# Redesigning an antibody against a Streptomyces IclR regulator

One arginine, on a helix of an IclR family transcriptional regulator from Streptomyces, met both chains of the starting antibody Fv. Every structure and binding effect described here was computed rather than measured.

Target: MGADHSQKDSTPTLIGSVQRALRLVEAMHAEGEATAKRLSRVTGIPLPTVYHLLRTLSHEGYVRREHGAFRLAEDLPLAS

Starting design: VH: QITLKESGPTLVKPTQTLTLTCTVSGFSLKSKEVHWIRQPPGKALEWLGVIYLFDRKEYNAAFMSRLTITKDNSKNQVVLTMNNMDPVDTATYYCARAMTVGDALAYWGQGTLVTVSS VL: DIQMTQSPSSLSASVGDRVTITCKASQDIDNDLAWYQQKPGKAPKLLIYDASNRHTGVPDRFSGSGYGTDFTFTISSLQPEDIATYFCQQDDNLPFTFGQGTKLEIK

Numbering runs sequentially along each chain, with HC marking the antibody's heavy chain and LC its light chain. That arginine, target Arg41, formed a basic patch with Lys37 and Arg38, beside a nonpolar surface of Ala27, Ala30 and Val42. Each candidate was built on and compared with the baseline, the best design so far.

## HC Y52F/A98S

Combining HC Y52F in CDR-H2 with A98S in CDR-H3 ranked better and set a new baseline. Phe52 kept tyrosine's packing against target Arg41 and Val42, while Ser98, like alanine, only grazed Arg38. Target Val42 gained a backbone hydrogen bond from HC Arg56 but lost contact with HC Phe54. Neither replacement could be credited alone.

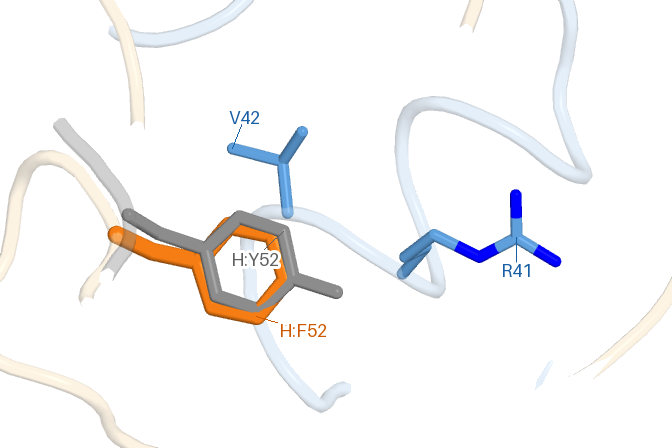
HC Y52F beside target Arg41 and Val42, with the old side chain gray, the new one orange and target residues blue. Throughout, dashed lines are the polar contacts of just the one model drawn; only those that persist from model to model count as bonds in the text.

## HC D103G / LC D92L

HC D103G with LC D92L ranked far worse. The CDR-H3 aspartate had formed salt bridges with target Arg38 and Arg41, and the CDR-L3 aspartate with Lys37. No reliable binding pose emerged, plausibly because the basic patch had lost much of its countercharge.

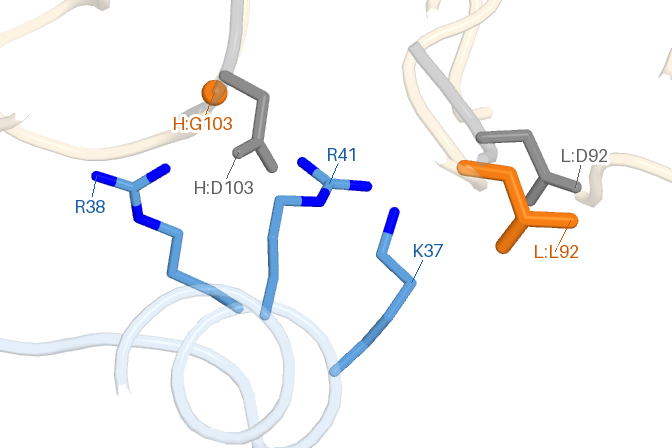
HC D103G and LC D92L with target Lys37, Arg38 and Arg41.

## HC L53F/R56A

The CDR-H2 pair HC L53F/R56A ranked far worse. Leu53 had rested against target Val42, while Arg56 had hydrogen-bonded to the backbone of Arg41 and Val42. The new complex was too uncertain to interpret; added bulk, lost bonds or both could have been responsible.

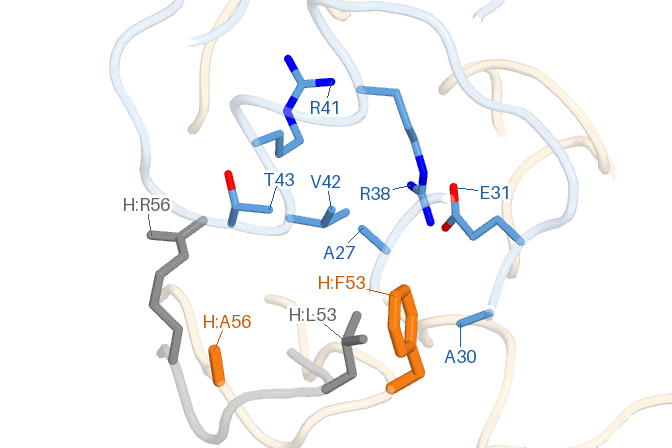
HC L53F/R56A near target Ala27, Ala30, Arg41 and Val42.

## HC L53M

On its own, HC L53M ranked better and joined the baseline. Where leucine had packed only against target Val42, methionine also reached Ala27 and Ala30. Its longer, flexible chain probably suited the shallow surface left by these small residues.

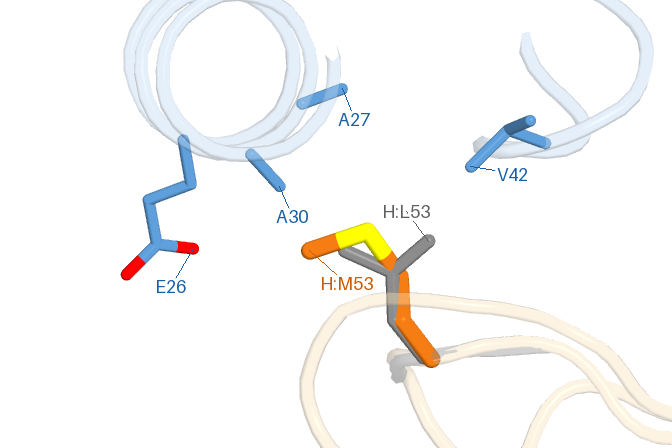
HC L53M with target Glu26, Ala27, Ala30 and Val42.

## HC F52Q/F54Q

With HC F52Q/F54Q, the candidate ranked far worse. Phe52 had covered target Arg41 and Val42, and Phe54 had lain against Arg23, Glu26, Ala27 and Thr43. The antibody could no longer be placed with confidence, suggesting that polar amides substituted poorly for one or both rings.

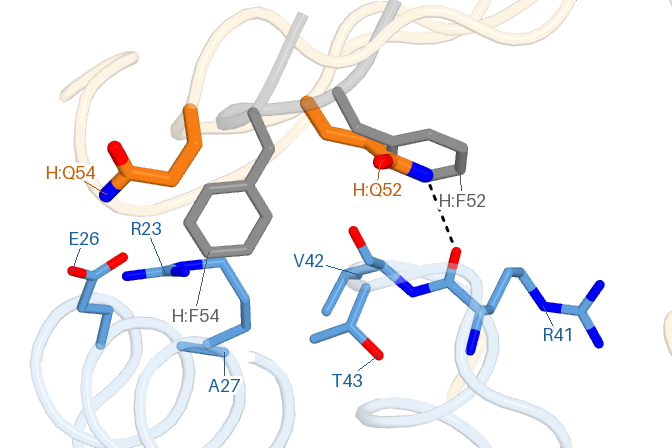
HC F52Q/F54Q near target Arg23, Glu26, Arg41 and Val42.

## HC D103E / LC F96Y

Pairing HC D103E with LC F96Y in CDR-L3 ranked far worse. Glu103 kept the salt bridges to target Arg38 and Arg41, and Tyr96 hydrogen-bonded to Arg41, which phenylalanine had only brushed. HC Met53 lost target Ala27, but the contacts did not explain so large a drop.

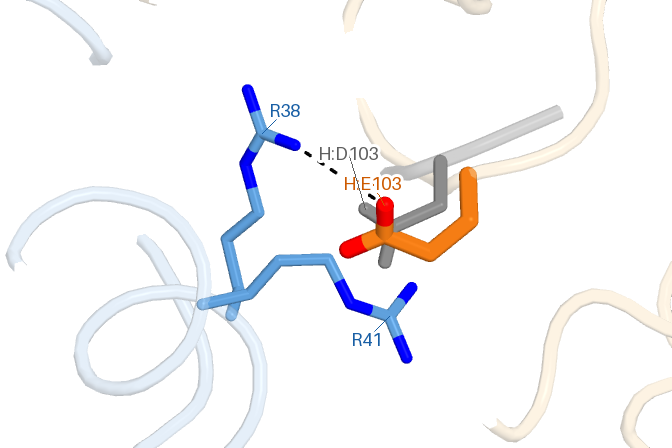
HC D103E beside target Arg38 and Arg41.

## HC F52A

The single replacement HC F52A ranked far worse. Alanine lost target Arg41 and scarcely reached Val42, and HC Arg56 lost its hydrogen bonds to their backbone. A new bond from HC Ser98 to target Arg38 did not compensate. The ring apparently both filled space and helped position its neighbor.

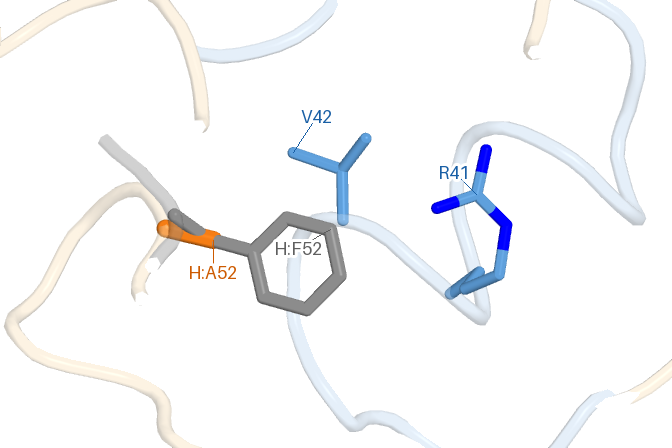
HC F52A with target Arg41 and Val42.

## HC M53L / LC D92L

The reversion HC M53L, together with LC D92L, ranked far worse. Leu53 gave up target Ala27 and Ala30. Leu92 kept a backbone hydrogen bond to target Arg41 but lost both its salt bridge and its backbone bond to Lys37. Leucine had already trailed methionine at HC 53, so the LC replacement's share was unclear.

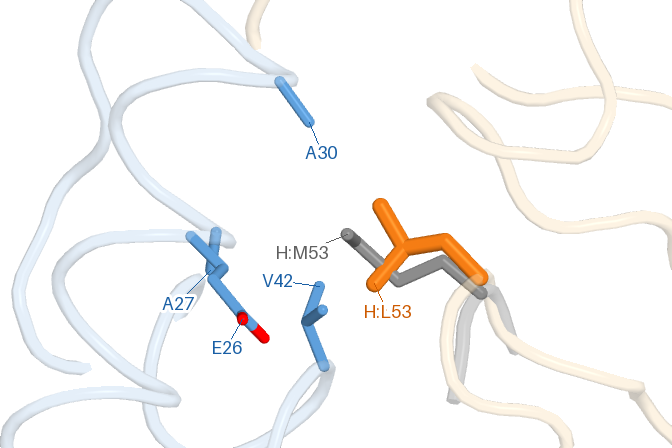
HC M53L beside target Glu26, Ala27, Ala30 and Val42.

## HC S98N / LC L94V

HC S98N plus LC L94V ranked about the same and was not kept. Asn98 skimmed target Glu31 as well as Arg38, and Val94 lost leucine's faint contact with Arg41. Both positions seemed peripheral.

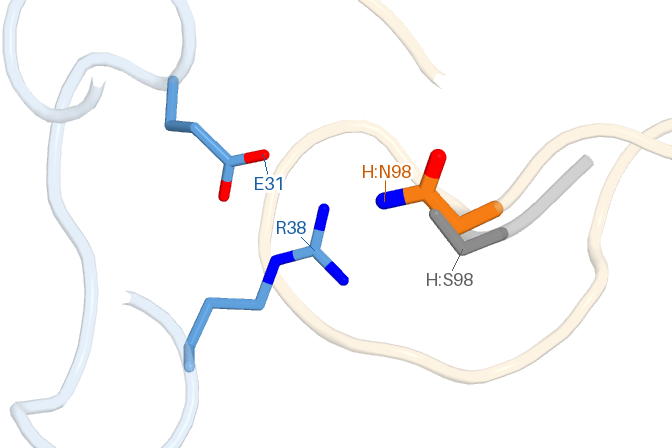
HC S98N near target Glu31 and Arg38.

## HC D103W

HC D103W ranked far worse. Bulky, neutral tryptophan could not reproduce aspartate's salt bridges to target Arg38 and Arg41, and no dependable pose was found. This isolated the position's importance, though it did not separate lost charge from crowding.

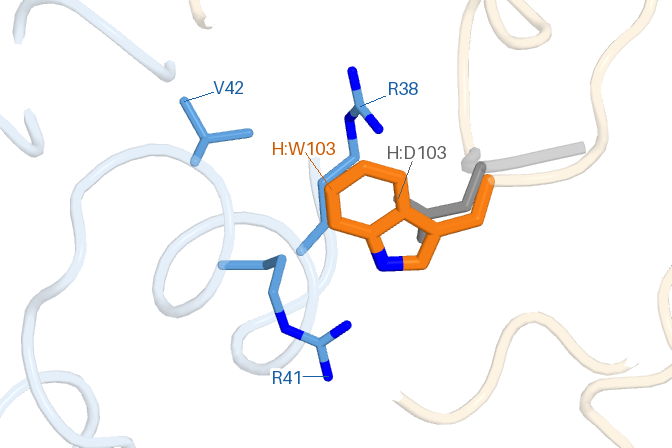
HC D103W with target Arg38, Arg41 and Val42.

## HC F54E/R56E

The acidic pair HC F54E/R56E ranked far worse. The ring's packing and the arginine's bonds to the target backbone vanished as the antibody adopted a different pose. Glu54 grazed target Pro48, while Glu56 engaged His52 and formed a salt bridge with Arg55, evidently a poor exchange.

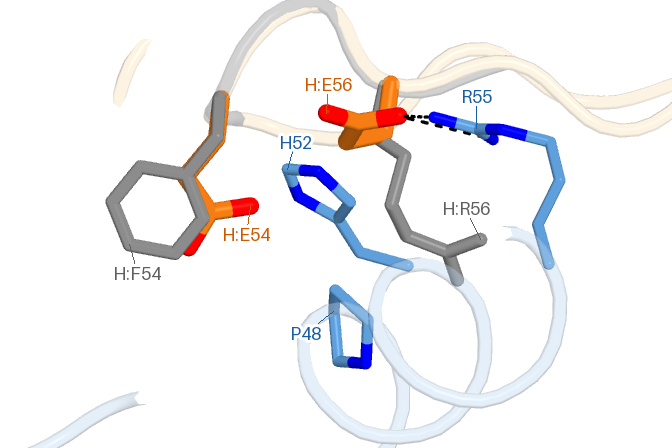
HC F54E/R56E near target Pro48, His52 and Arg55, with the old binder overlaid on the new pose.

## HC K32N/V101N

HC K32N/V101N ranked roughly level with the baseline, which stayed in place. In CDR-H1, Asn32 lost lysine's salt bridge to target Glu31, but also its like-charge proximity to Arg38. In CDR-H3, Asn101 packed more closely against target Glu33, and the Gly102 backbone bonded to Arg38. Gains and losses may have canceled.

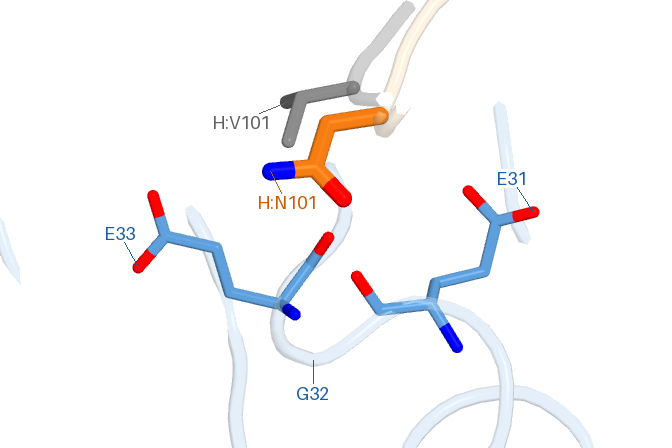
HC V101N beside target Glu31, Gly32 and Glu33.

## HC F52S

The HC F52S candidate ranked worse. Serine kept target Val42 but lost Arg41, and HC Met53 slipped off Ala27 and Ala30. New contacts, including a salt bridge from HC Glu33 to target Arg41, may explain why losing the ring cost less here than with alanine.

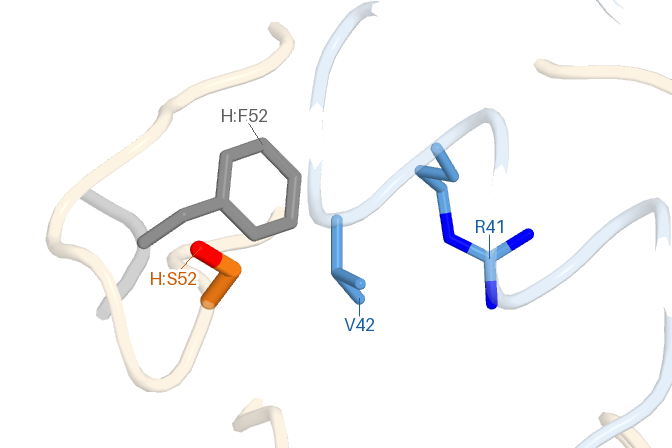
HC F52S with target Arg41 and Val42.

## LC N93D

LC N93D left the ranking essentially unchanged and was set aside. Both side chains only brushed target Arg41, so the added negative charge found no salt bridge.

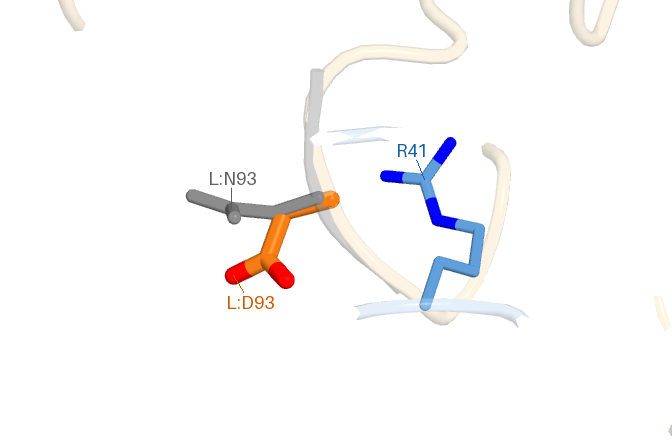
LC N93D near target Arg41.

## LC D32Y

In CDR-L1, LC D32Y ranked about the same, and aspartate stayed. A salt bridge with target Lys37 gave way to packing against it. Lysine's long hydrocarbon stem can accommodate a ring, which perhaps made this an even trade.

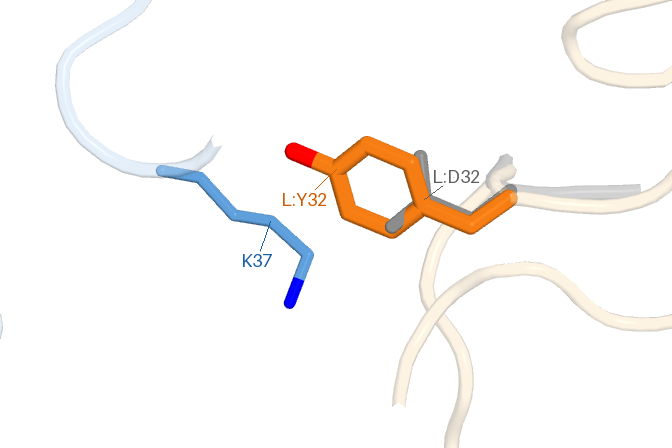
LC D32Y beside target Lys37.

## HC D103G / LC F96E

Together, HC D103G and LC F96E ranked worse. Glycine surrendered the salt bridges to target Arg38 and Arg41. LC Glu96 and Asp91 both formed new ones with Arg41, but Arg38 gained no substitute partner, so relocating the charge seemed to compensate only partly.

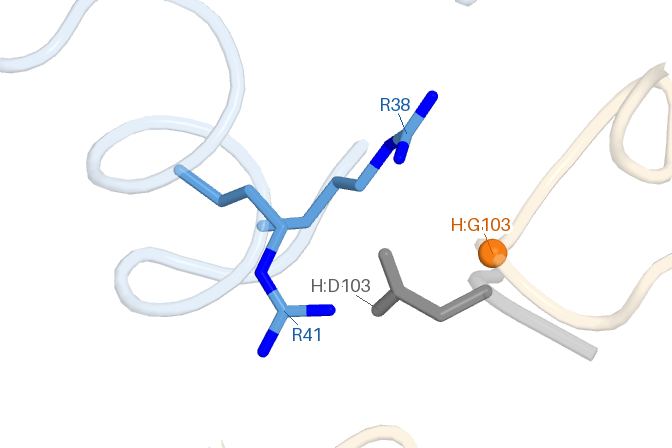
HC D103G with target Arg38 and Arg41.

## HC K57T/V101G

HC K57T/V101G ranked better and became the baseline. Valine had only skimmed target Glu31 and Glu33, whereas the Gly101 backbone hydrogen-bonded to Glu31. HC Thr100 also packed against Glu31 and HC Gly102 bonded to Arg38, although HC Arg56 lost its bond to Val42. Glycine may have let CDR-H3 settle closer. Position 57 made no lasting target contact either way, but could have contributed indirectly.

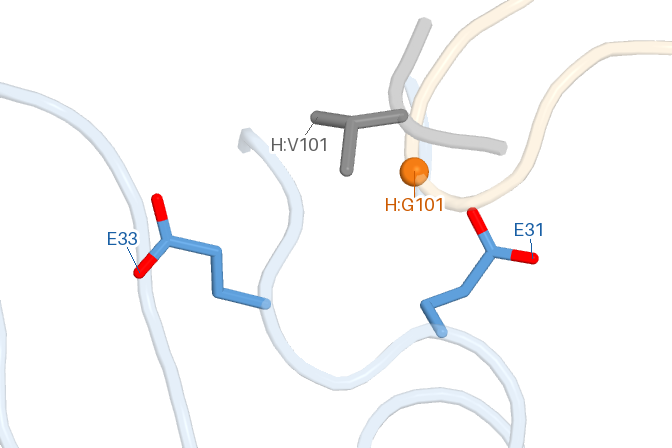
HC V101G near target Glu31 and Glu33.

## HC R56L/G101N

Introducing HC R56L/G101N gave a candidate that ranked worse. Leucine lost arginine's hydrogen bond to the target Arg41 backbone and hardly reached Thr43 or Gly44. Asn101 kept the backbone bond to target Glu31, making position 56 the likelier cause, though HC Met53 and Thr100 also lost some packing.

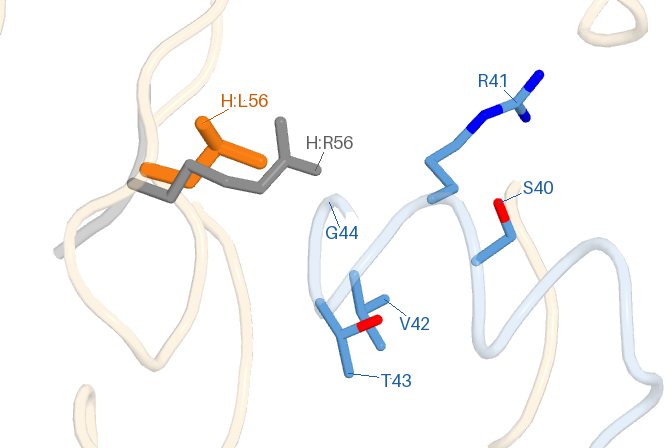
HC R56L beside target Ser40 through Gly44.

## The resulting design

The best design carried HC Y52F/L53M/K57T/A98S/V101G and an unchanged LC. It ranked far better than the start, with a confidently predicted interface.

Final design: VH: QITLKESGPTLVKPTQTLTLTCTVSGFSLKSKEVHWIRQPPGKALEWLGVIFMFDRTEYNAAFMSRLTITKDNSKNQVVLTMNNMDPVDTATYYCARSMTGGDALAYWGQGTLVTVSS VL: DIQMTQSPSSLSASVGDRVTITCKASQDIDNDLAWYQQKPGKAPKLLIYDASNRHTGVPDRFSGSGYGTDFTFTISSLQPEDIATYFCQQDDNLPFTFGQGTKLEIK

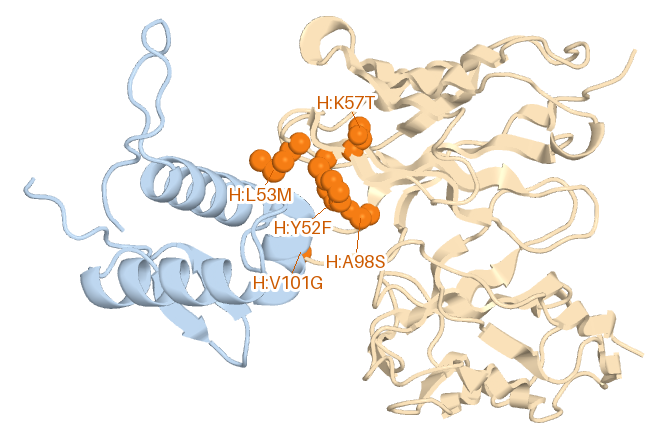
The final complex, with the target pale blue, the binder pale orange and side chains changed from the start as orange spheres.

## What this target wants from a binder

The predictions favored well-placed acids against the basic patch, above all HC Asp103 bridging target Arg38 and Arg41. LC Asp92 at target Lys37 also looked worth keeping, though it was never replaced alone, while LC 32 accepted either aspartate or tyrosine.

Around target Val42, they favored an aromatic ring at HC 52 and flexible methionine at HC 53. Paired replacements also supported keeping HC Phe54 for packing and HC Arg56 for hydrogen bonding to the target backbone. Glycine at HC 101, introduced alongside Thr57, appeared to suit a close approach to target Glu31.

The changes to avoid were shrinking HC 52, making the CDR-H2 rings polar, and removing or enlarging HC Asp103. Even glutamate there, paired with LC Tyr96, ranked far worse, so preserving salt bridges did not guarantee that predicted binding would hold.